# Editing a nanobody against a bacterial cysteine-rich CPCC domain-containing protein

The target is a bacterial cysteine-rich CPCC domain-containing protein: MKEHNCRVCGLDIEDKPWGEDEKCPTYEVCLCCGVEFGNEDYTIESTKEYRKQWIKKGCLWFNSKKKPENWNFEEQMLDIPVEYK

The starting nanobody, numbered sequentially along its chain, is: QVQLVESGGGMVQPGGSLRLSCAASGFTFRNYAMSWVRRAPGKGPEWVSVIAPGAGMTSYADSVEGRFTISRDNAKNTLYLQMNSLKPEDTALYYCARHSETPDEELYAYWGQGTQVTVSS

The two are predicted to dock like this:
Amino acid sequence: MKEHNCRVCGLDIEDKPWGEDEKCPTYEVCLCCGVEFGNEDYTIESTKEYRKQWIKKGCLWFNSKKKPENWNFEEQMLDIPVEYK
Amino acid sequence: QVQLVESGGGMVQPGGSLRLSCAASGFTFRNYAMSWVRRAPGKGPEWVSVIAPGAGMTSYADSVEGRFTISRDNAKNTLYLQMNSLKPEDTALYYCARHSETPDEELYAYWGQGTQVTVSS
């Protein structure tokens, strides 16, 4: 499976967040949920904990200026890699 | 103008149930995460529950998980809290809160006036 989506929030990431072979994280920050690829999303457990906190804080976009005008939270959650749901 | 108006509070005996409502206006309700927050006598605010935008994910404080259920009706712009198995410790003023739009702001941008829940024998 090509990992183009944030493990936390499902955002489609242009520069594959875990590299071409899913072993080399970019350490970039997700514009939506704010996770650092290679840090909080390192394990299934840490990913789920970060998502819980992100939801508790209101599902805010890390970069609010990049939030699409008609953003659909529910549809984006469908794009979370299945192993990390 | 954003408005949040809570209702449904009252006095109940331990073990009883109440359903709180929060009527929202002045913003696109379904696009925002919403929380219930309570303030017990002599204490600061305590987060109770959150519901994500749309009708999706929810989360609860440990003290209420299994007993309280947050829900929303996006067609009616209304947030709900079903409270079951109430305990004296749940006595508080309960507020409906809309989350801020950006991470640099206060966690909650808007609050209602609150509705009082009193649990006593």

Every structure and every effect on binding described here is computed rather than measured.

## 1. Val50Tyr and Ala55Asn

In the nanobody's CDR2, Val50 rests against target Ile55 and Lys56, while the Ala55 backbone hydrogen-bonds to target Glu74. The variant's predicted grip loosens, so the starting design remains the baseline. No reliable pose emerges, but tyrosine may be too large for valine's place.

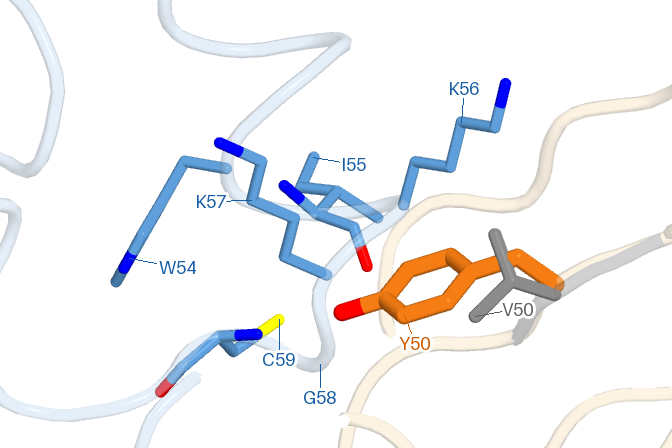
Val50Tyr overlaid on the baseline pose near target Ile55 and Lys56, with the old side chain gray, the new one orange and target residues blue. Only one of the repeated predictions is pictured each time, with dashes for its possible hydrogen bonds; some don't hold up in repeat predictions, and the text doesn't count them.

## 2. Ala52Leu, Met57Phe and Pro103Gly

In CDR2, Ala52 touches target Phe73, and Met57 lies against target Arg51, Ile55 and Met77. CDR3's Pro103 grazes target Leu60, Trp61 and Phe62. Together, the edits are predicted to be neutral for binding and are not kept.

Leu52 adds target Gly58 and Cys59, and binder Asp62 gains a salt bridge to target Lys52. However, Phe57 retains only Ile55, and binder Ala33 and Pro53 lose their packing. Gains and losses plausibly cancel.

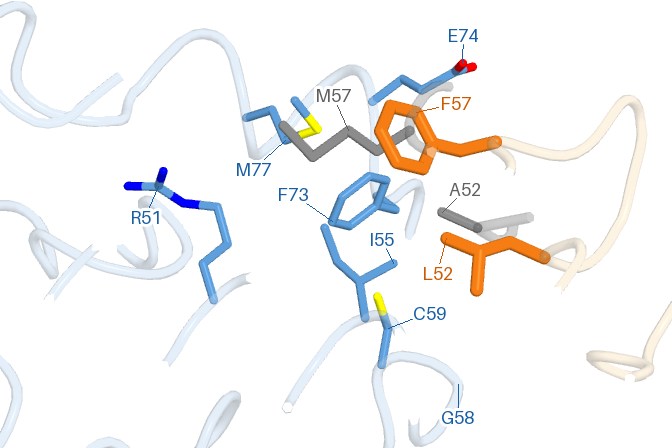
Met57Phe and Ala52Leu beside target Ile55, Cys59 and Phe73.

## 3. Ala33Phe, Met57Phe and Thr102Asp

CDR1's Ala33 sits on target Gly58, Met57 covers the patch around target Ile55, and CDR3's Thr102 brushes target Leu60 and Ser64. Modelled engagement fades, leaving the pose uncertain. Phe57 also appears in the neutral variant 2, so suspicion leans toward the other edits.

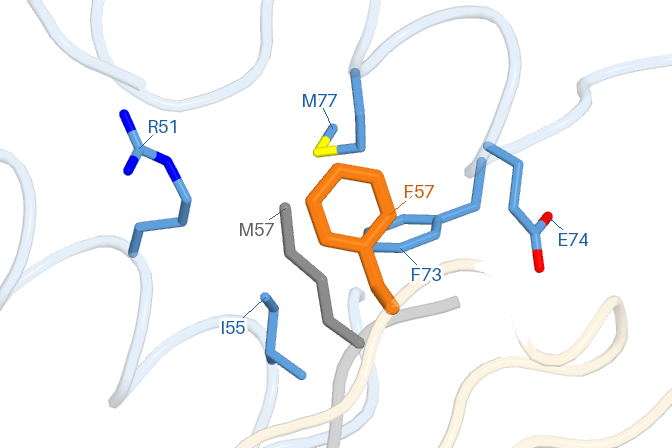
Met57Phe near target Arg51, Ile55 and Met77.

## 4. Ala33Gly and Val50Leu

Ala33 meets target Gly58, and Val50 meets target Ile55 and Lys56. The computed grip weakens, with no dependable pose. Glycine removes a methyl group and leucine lengthens a side chain, so this region may be sensitive to small changes in size.

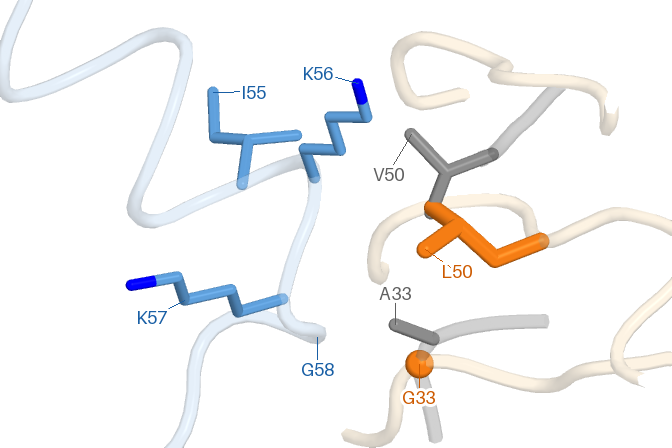
Val50Leu and Ala33Gly beside target Ile55 through Gly58.

## 5. Asn31Asp and Gly54Ile

CDR1's Asn31 has no stable target contact, and CDR2's Gly54 only skims target Glu74. The pair is predicted to harm binding. The pose is unresolved, though the loop may need glycine's backbone freedom at position 54.

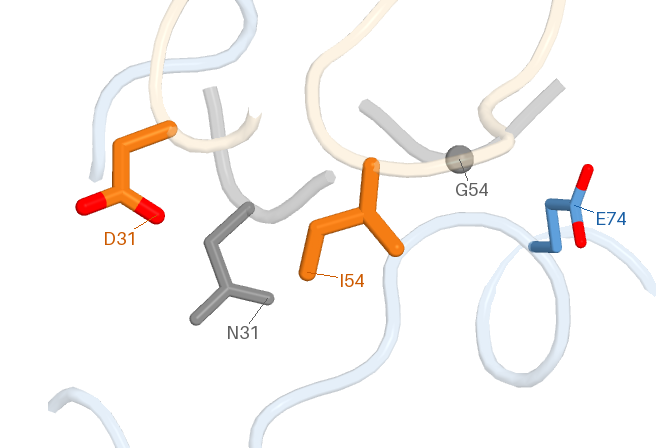
Gly54Ile and Asn31Asp, shown with target Glu74.

## 6. Ser59Arg and Thr102Gln

CDR2's Ser59 lightly touches target Lys52, as Thr102 does target Leu60 and Ser64. Engagement is expected to fade. No convincing placement emerges, but arginine could bring an unwelcome positive charge close to that lysine.

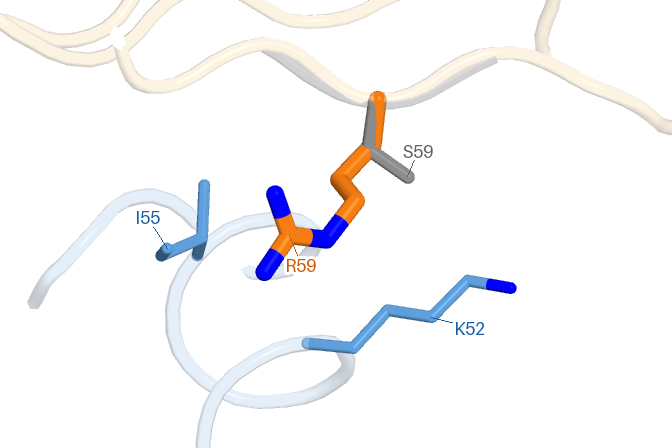
Ser59Arg overlaid on the baseline pose near target Lys52 and Ile55.

## 7. Ala52Val, Ser59Arg and Leu107Pro

Ala52 contacts target Phe73, Ser59 grazes target Lys52, and CDR3's Leu107 leans on target Lys57. The modelled hold loosens, and the pose is unreliable. Arg59 is again a suspect, although proline could also distort CDR3.

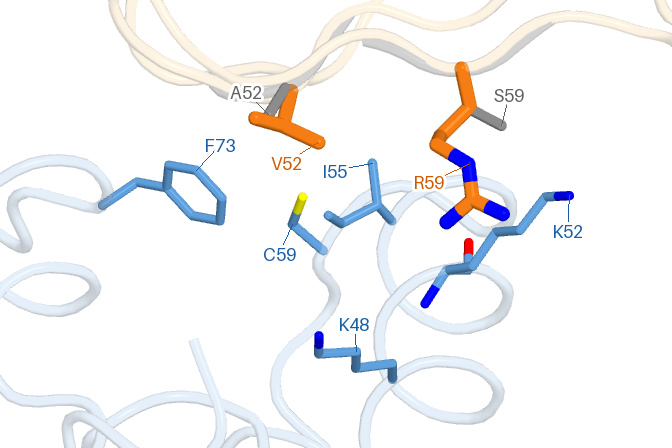
Ala52Val and Ser59Arg overlaid on the baseline pose near target Phe73 and Lys52.

## 8. Ala52Trp, Gly54Lys and Pro103Asn

Ala52 sits against target Phe73, while Gly54 and Pro103 only just reach target Glu74 and the Leu60 loop, respectively. These edits are computed to be detrimental to binding. Without a trustworthy pose, crowding by tryptophan and loss of the flexible glycine are only possibilities.

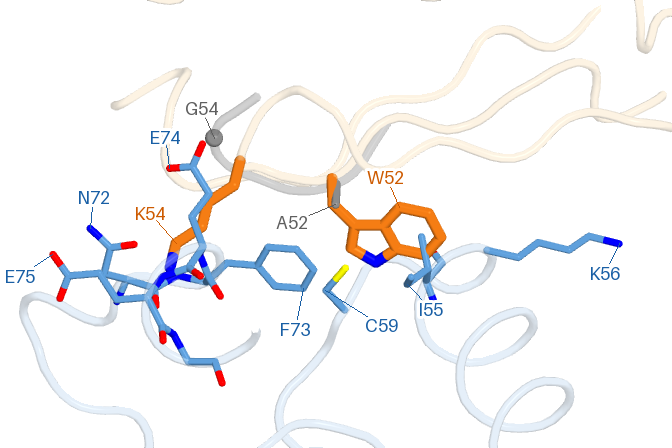
Ala52Trp and Gly54Lys overlaid on the baseline pose near target Phe73 and Glu74.

## 9. Gly56Leu, Met57Tyr and Leu107Ile

CDR2's Gly56 hardly reaches target Glu74. Met57 contacts target Arg51, Ile55 and Met77, and Leu107 contacts target Lys57. Predicted engagement intensifies greatly, and this variant becomes the baseline.

Leu56 lies against target Glu74 and hydrogen-bonds to it through the backbone. Tyr57 trades target Arg51 for Phe73 while keeping Ile55 and Met77, a hydrophobic patch that suits an aromatic ring. Ile107 still meets target Lys57. The new CDR2 contacts probably explain the gain, though no edit is tested alone.

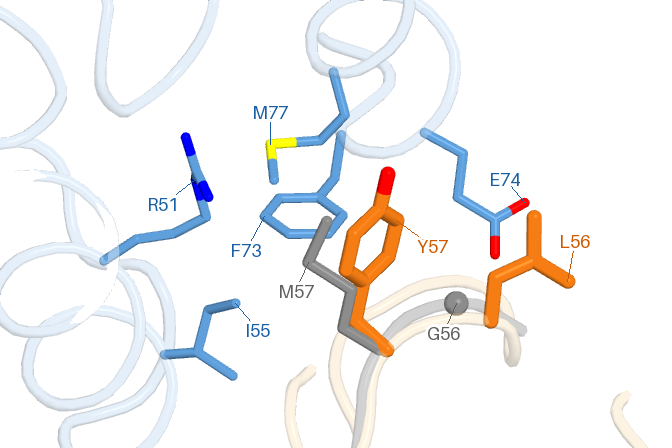
Met57Tyr and Gly56Leu beside target Ile55, Phe73, Glu74 and Met77.

## 10. Leu56Lys, His99Gln and Glu101Val

Leu56 holds target Glu74. In CDR3, His99 rests on target Lys57 and Gly58 and hydrogen-bonds to the Lys57 backbone, while Glu101 brushes target Leu60 and Ser64. The predicted grip loosens sharply, with no reliable pose. Losing the fit of histidine or leucine may outweigh any attraction between the new lysine and target Glu74.

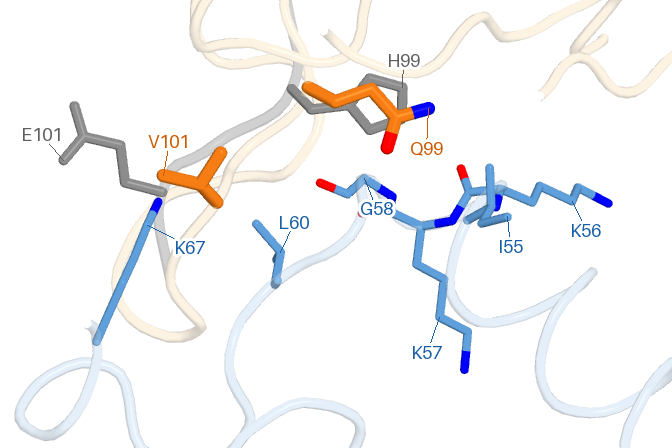
His99Gln and Glu101Val overlaid on the baseline pose near target Lys57, Gly58 and Leu60.

## 11. Leu56Gln and Tyr57Arg

Leu56 contacts target Glu74, and Tyr57 covers target Ile55, Phe73 and Met77. The pair is expected to be very detrimental to binding. The new contacts cannot be trusted, but these more polar, flexible side chains probably replace hydrophobic packing poorly.

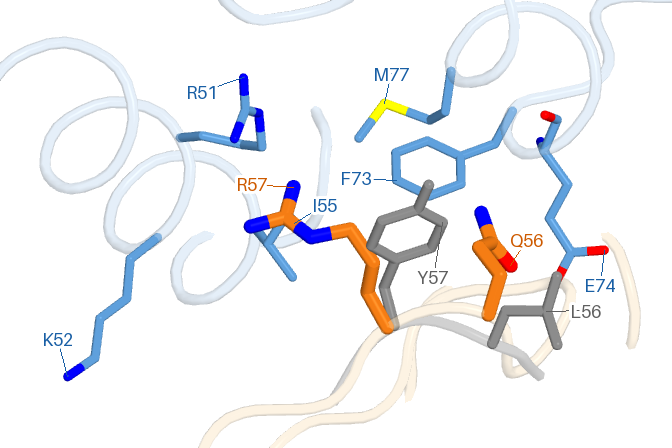
Tyr57Arg and Leu56Gln overlaid on the baseline pose near target Ile55, Phe73 and Glu74.

## 12. Val50Tyr, Ser59Asn and Ser100Trp

Val50 abuts target Ile55 and Lys56, Ser59 skims target Lys52, and CDR3's Ser100 skims target Leu60. Computed engagement falls steeply, and no clear pose emerges. Tyr50 recurs from variant 1, which suggests a poor fit, though the bulky tryptophan could contribute.

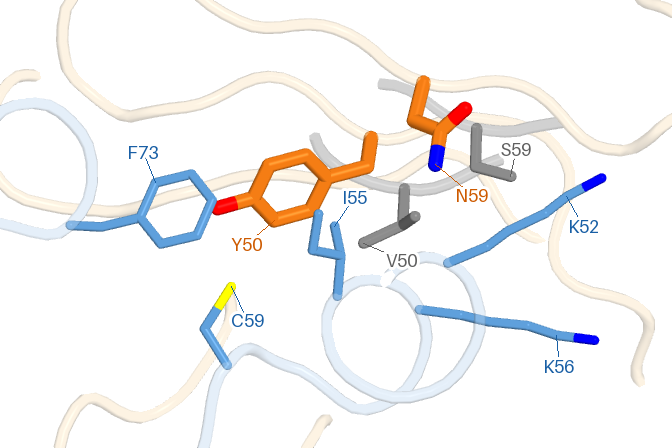
Val50Tyr and Ser59Asn near target Lys52, Ile55 and Lys56.

## 13. Val50Asp and Pro53Ser

Val50 sits on target Ile55 and Lys56, and CDR2's Pro53 on target Cys59 and Phe73. The modelled grip becomes much weaker, with an uncertain pose. Burying aspartate is probably costly, and serine gives up proline's rigid, nonpolar ring.

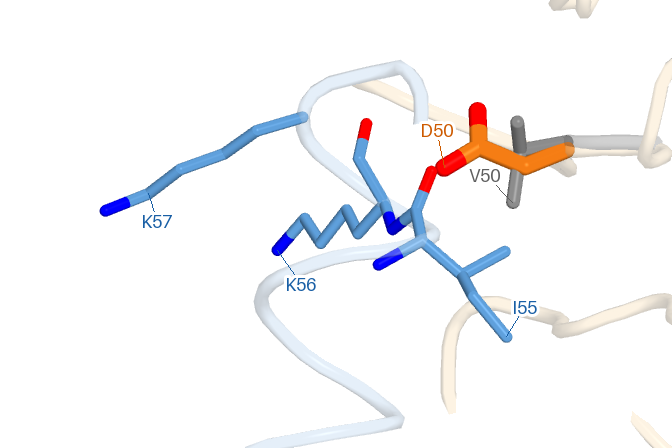
Val50Asp overlaid on the baseline pose near target Ile55, Lys56 and Lys57.

## 14. Ser100Ala and Pro103Val

Ser100 grazes target Leu60, and in this baseline Pro103 presses against it. The edits are predicted to benefit binding, and both join the baseline. Ala100 and Val103 make the same contacts as their predecessors, so contacts do not explain the gain. CDR3 may simply settle more comfortably around the leucine.

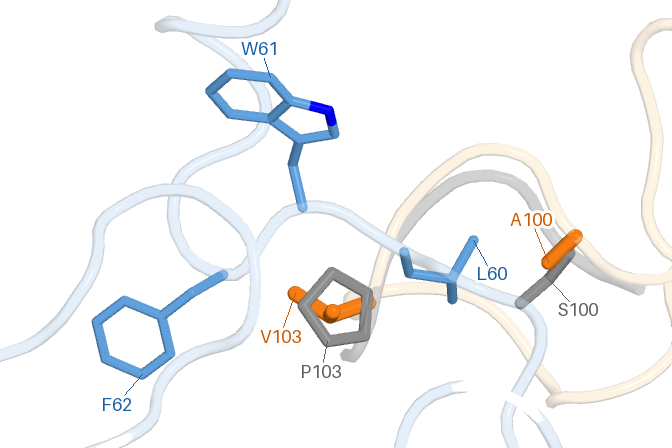
Pro103Val and Ser100Ala beside target Leu60, Trp61 and Phe62.

## 15. Gly54Tyr, Leu56Val and Glu101Tyr

Gly54 brushes target Glu74, Leu56 packs and hydrogen-bonds there, and Glu101 brushes target Leu60. Predicted engagement fades severely. No pose is dependable, but replacing glycine or shortening leucine could upset the CDR2 turn.

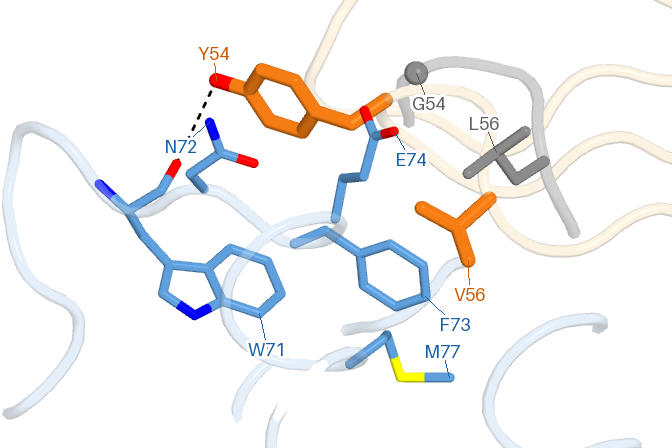
Gly54Tyr and Leu56Val near target Phe73 and Glu74.

## 16. Ala52Ser and Gly54Phe

Ala52 rests on target Phe73, with Gly54 at the edge of target Glu74. The computed hold loosens greatly, and the placement is unclear. Losing glycine is again a plausible cause, as is putting a hydroxyl against a nonpolar ring.

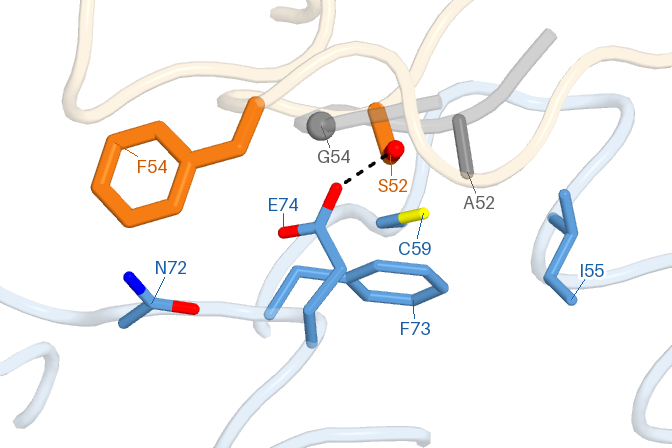
Ala52Ser and Gly54Phe near target Cys59, Phe73 and Glu74.

## 17. Ser59Ile and Glu101Asp

Ser59 now lies against target Lys52, while Glu101 only grazes target Leu60. The pair is expected to help binding and is carried into the baseline.

Ile59 keeps target Lys52 and adds Ile55, plausibly extending hydrophobic cover along the helix, since lysine's stem is also nonpolar. Asp101 remains marginal. The contacts point to Ile59, but its effect is not isolated.

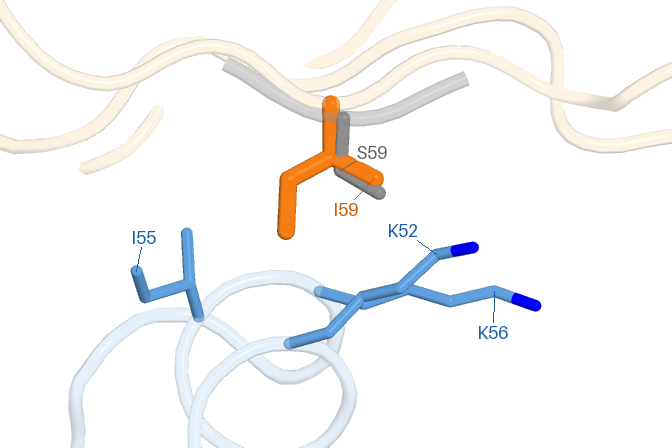
Ser59Ile beside target Lys52, Ile55 and Lys56.

## 18. Ala52Thr, Leu56Tyr and Ile107Leu

Ala52 touches target Phe73, Leu56 packs and hydrogen-bonds at target Glu74, and Ile107 touches target Lys57. Modelled engagement drops sharply, so the baseline stands.

All three positions keep their packing partners, and Thr52 and the Gly54 backbone gain hydrogen bonds to target Glu74. However, Tyr56 lacks leucine's backbone bond, and binder Pro53 leaves target Cys59. CDR2 may shift into a poorer fit that the new bonds cannot repay.

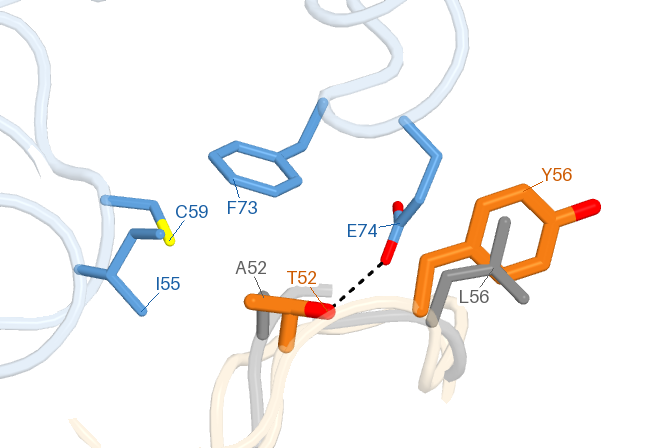
Ala52Thr and Leu56Tyr beside target Cys59, Phe73 and Glu74.

## What this target wants from a binder

The best design is variant 17, which has a confidently modelled interface and is predicted to bind far better than the start. It carries Gly56Leu, Met57Tyr, Ser59Ile, Ser100Ala, Glu101Asp, Pro103Val and Leu107Ile: QVQLVESGGGMVQPGGSLRLSCAASGFTFRNYAMSWVRRAPGKGPEWVSVIAPGALYTIYADSVEGRFTISRDNAKNTLYLQMNSLKPEDTALYYCARHADTVDEEIYAYWGQGTQVTVSS

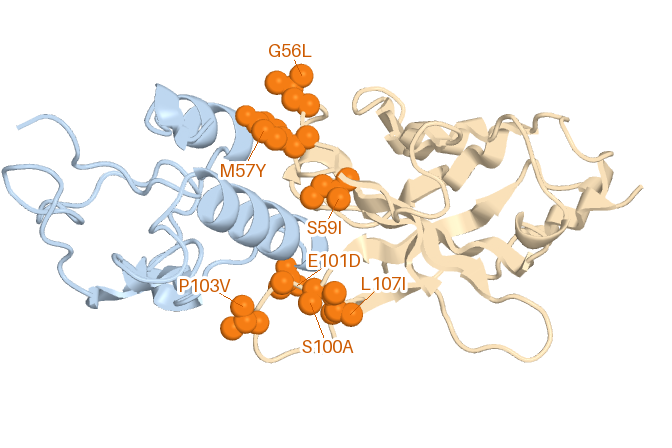
The final complex, with the target pale blue, the binder pale orange and side chains that differ from the start as orange spheres.

The predictions favor a largely nonpolar CDR2: tyrosine at 57 over target Ile55, Phe73 and Met77, isoleucine at 59 along target Lys52 and Ile55, and leucine at 56. The backbones of binder residues 55 and 56 hydrogen-bond to target Glu74. In CDR3, the favored design keeps His99 bonded to the backbone of target Lys57, with branched hydrophobic side chains at 103 and 107 against target Leu60 and Lys57.

The predictions also favor keeping the binder's compact Ala33, Val50, Ala52, Pro53 and Gly54, while framework Trp47 stays against target Lys56. Every variant replacing Ala33, Val50, Gly54 or Leu56 fares worse, as does every one with arginine at binder position 57 or 59. Those are the changes to avoid first, bearing in mind that each is only tested alongside other edits.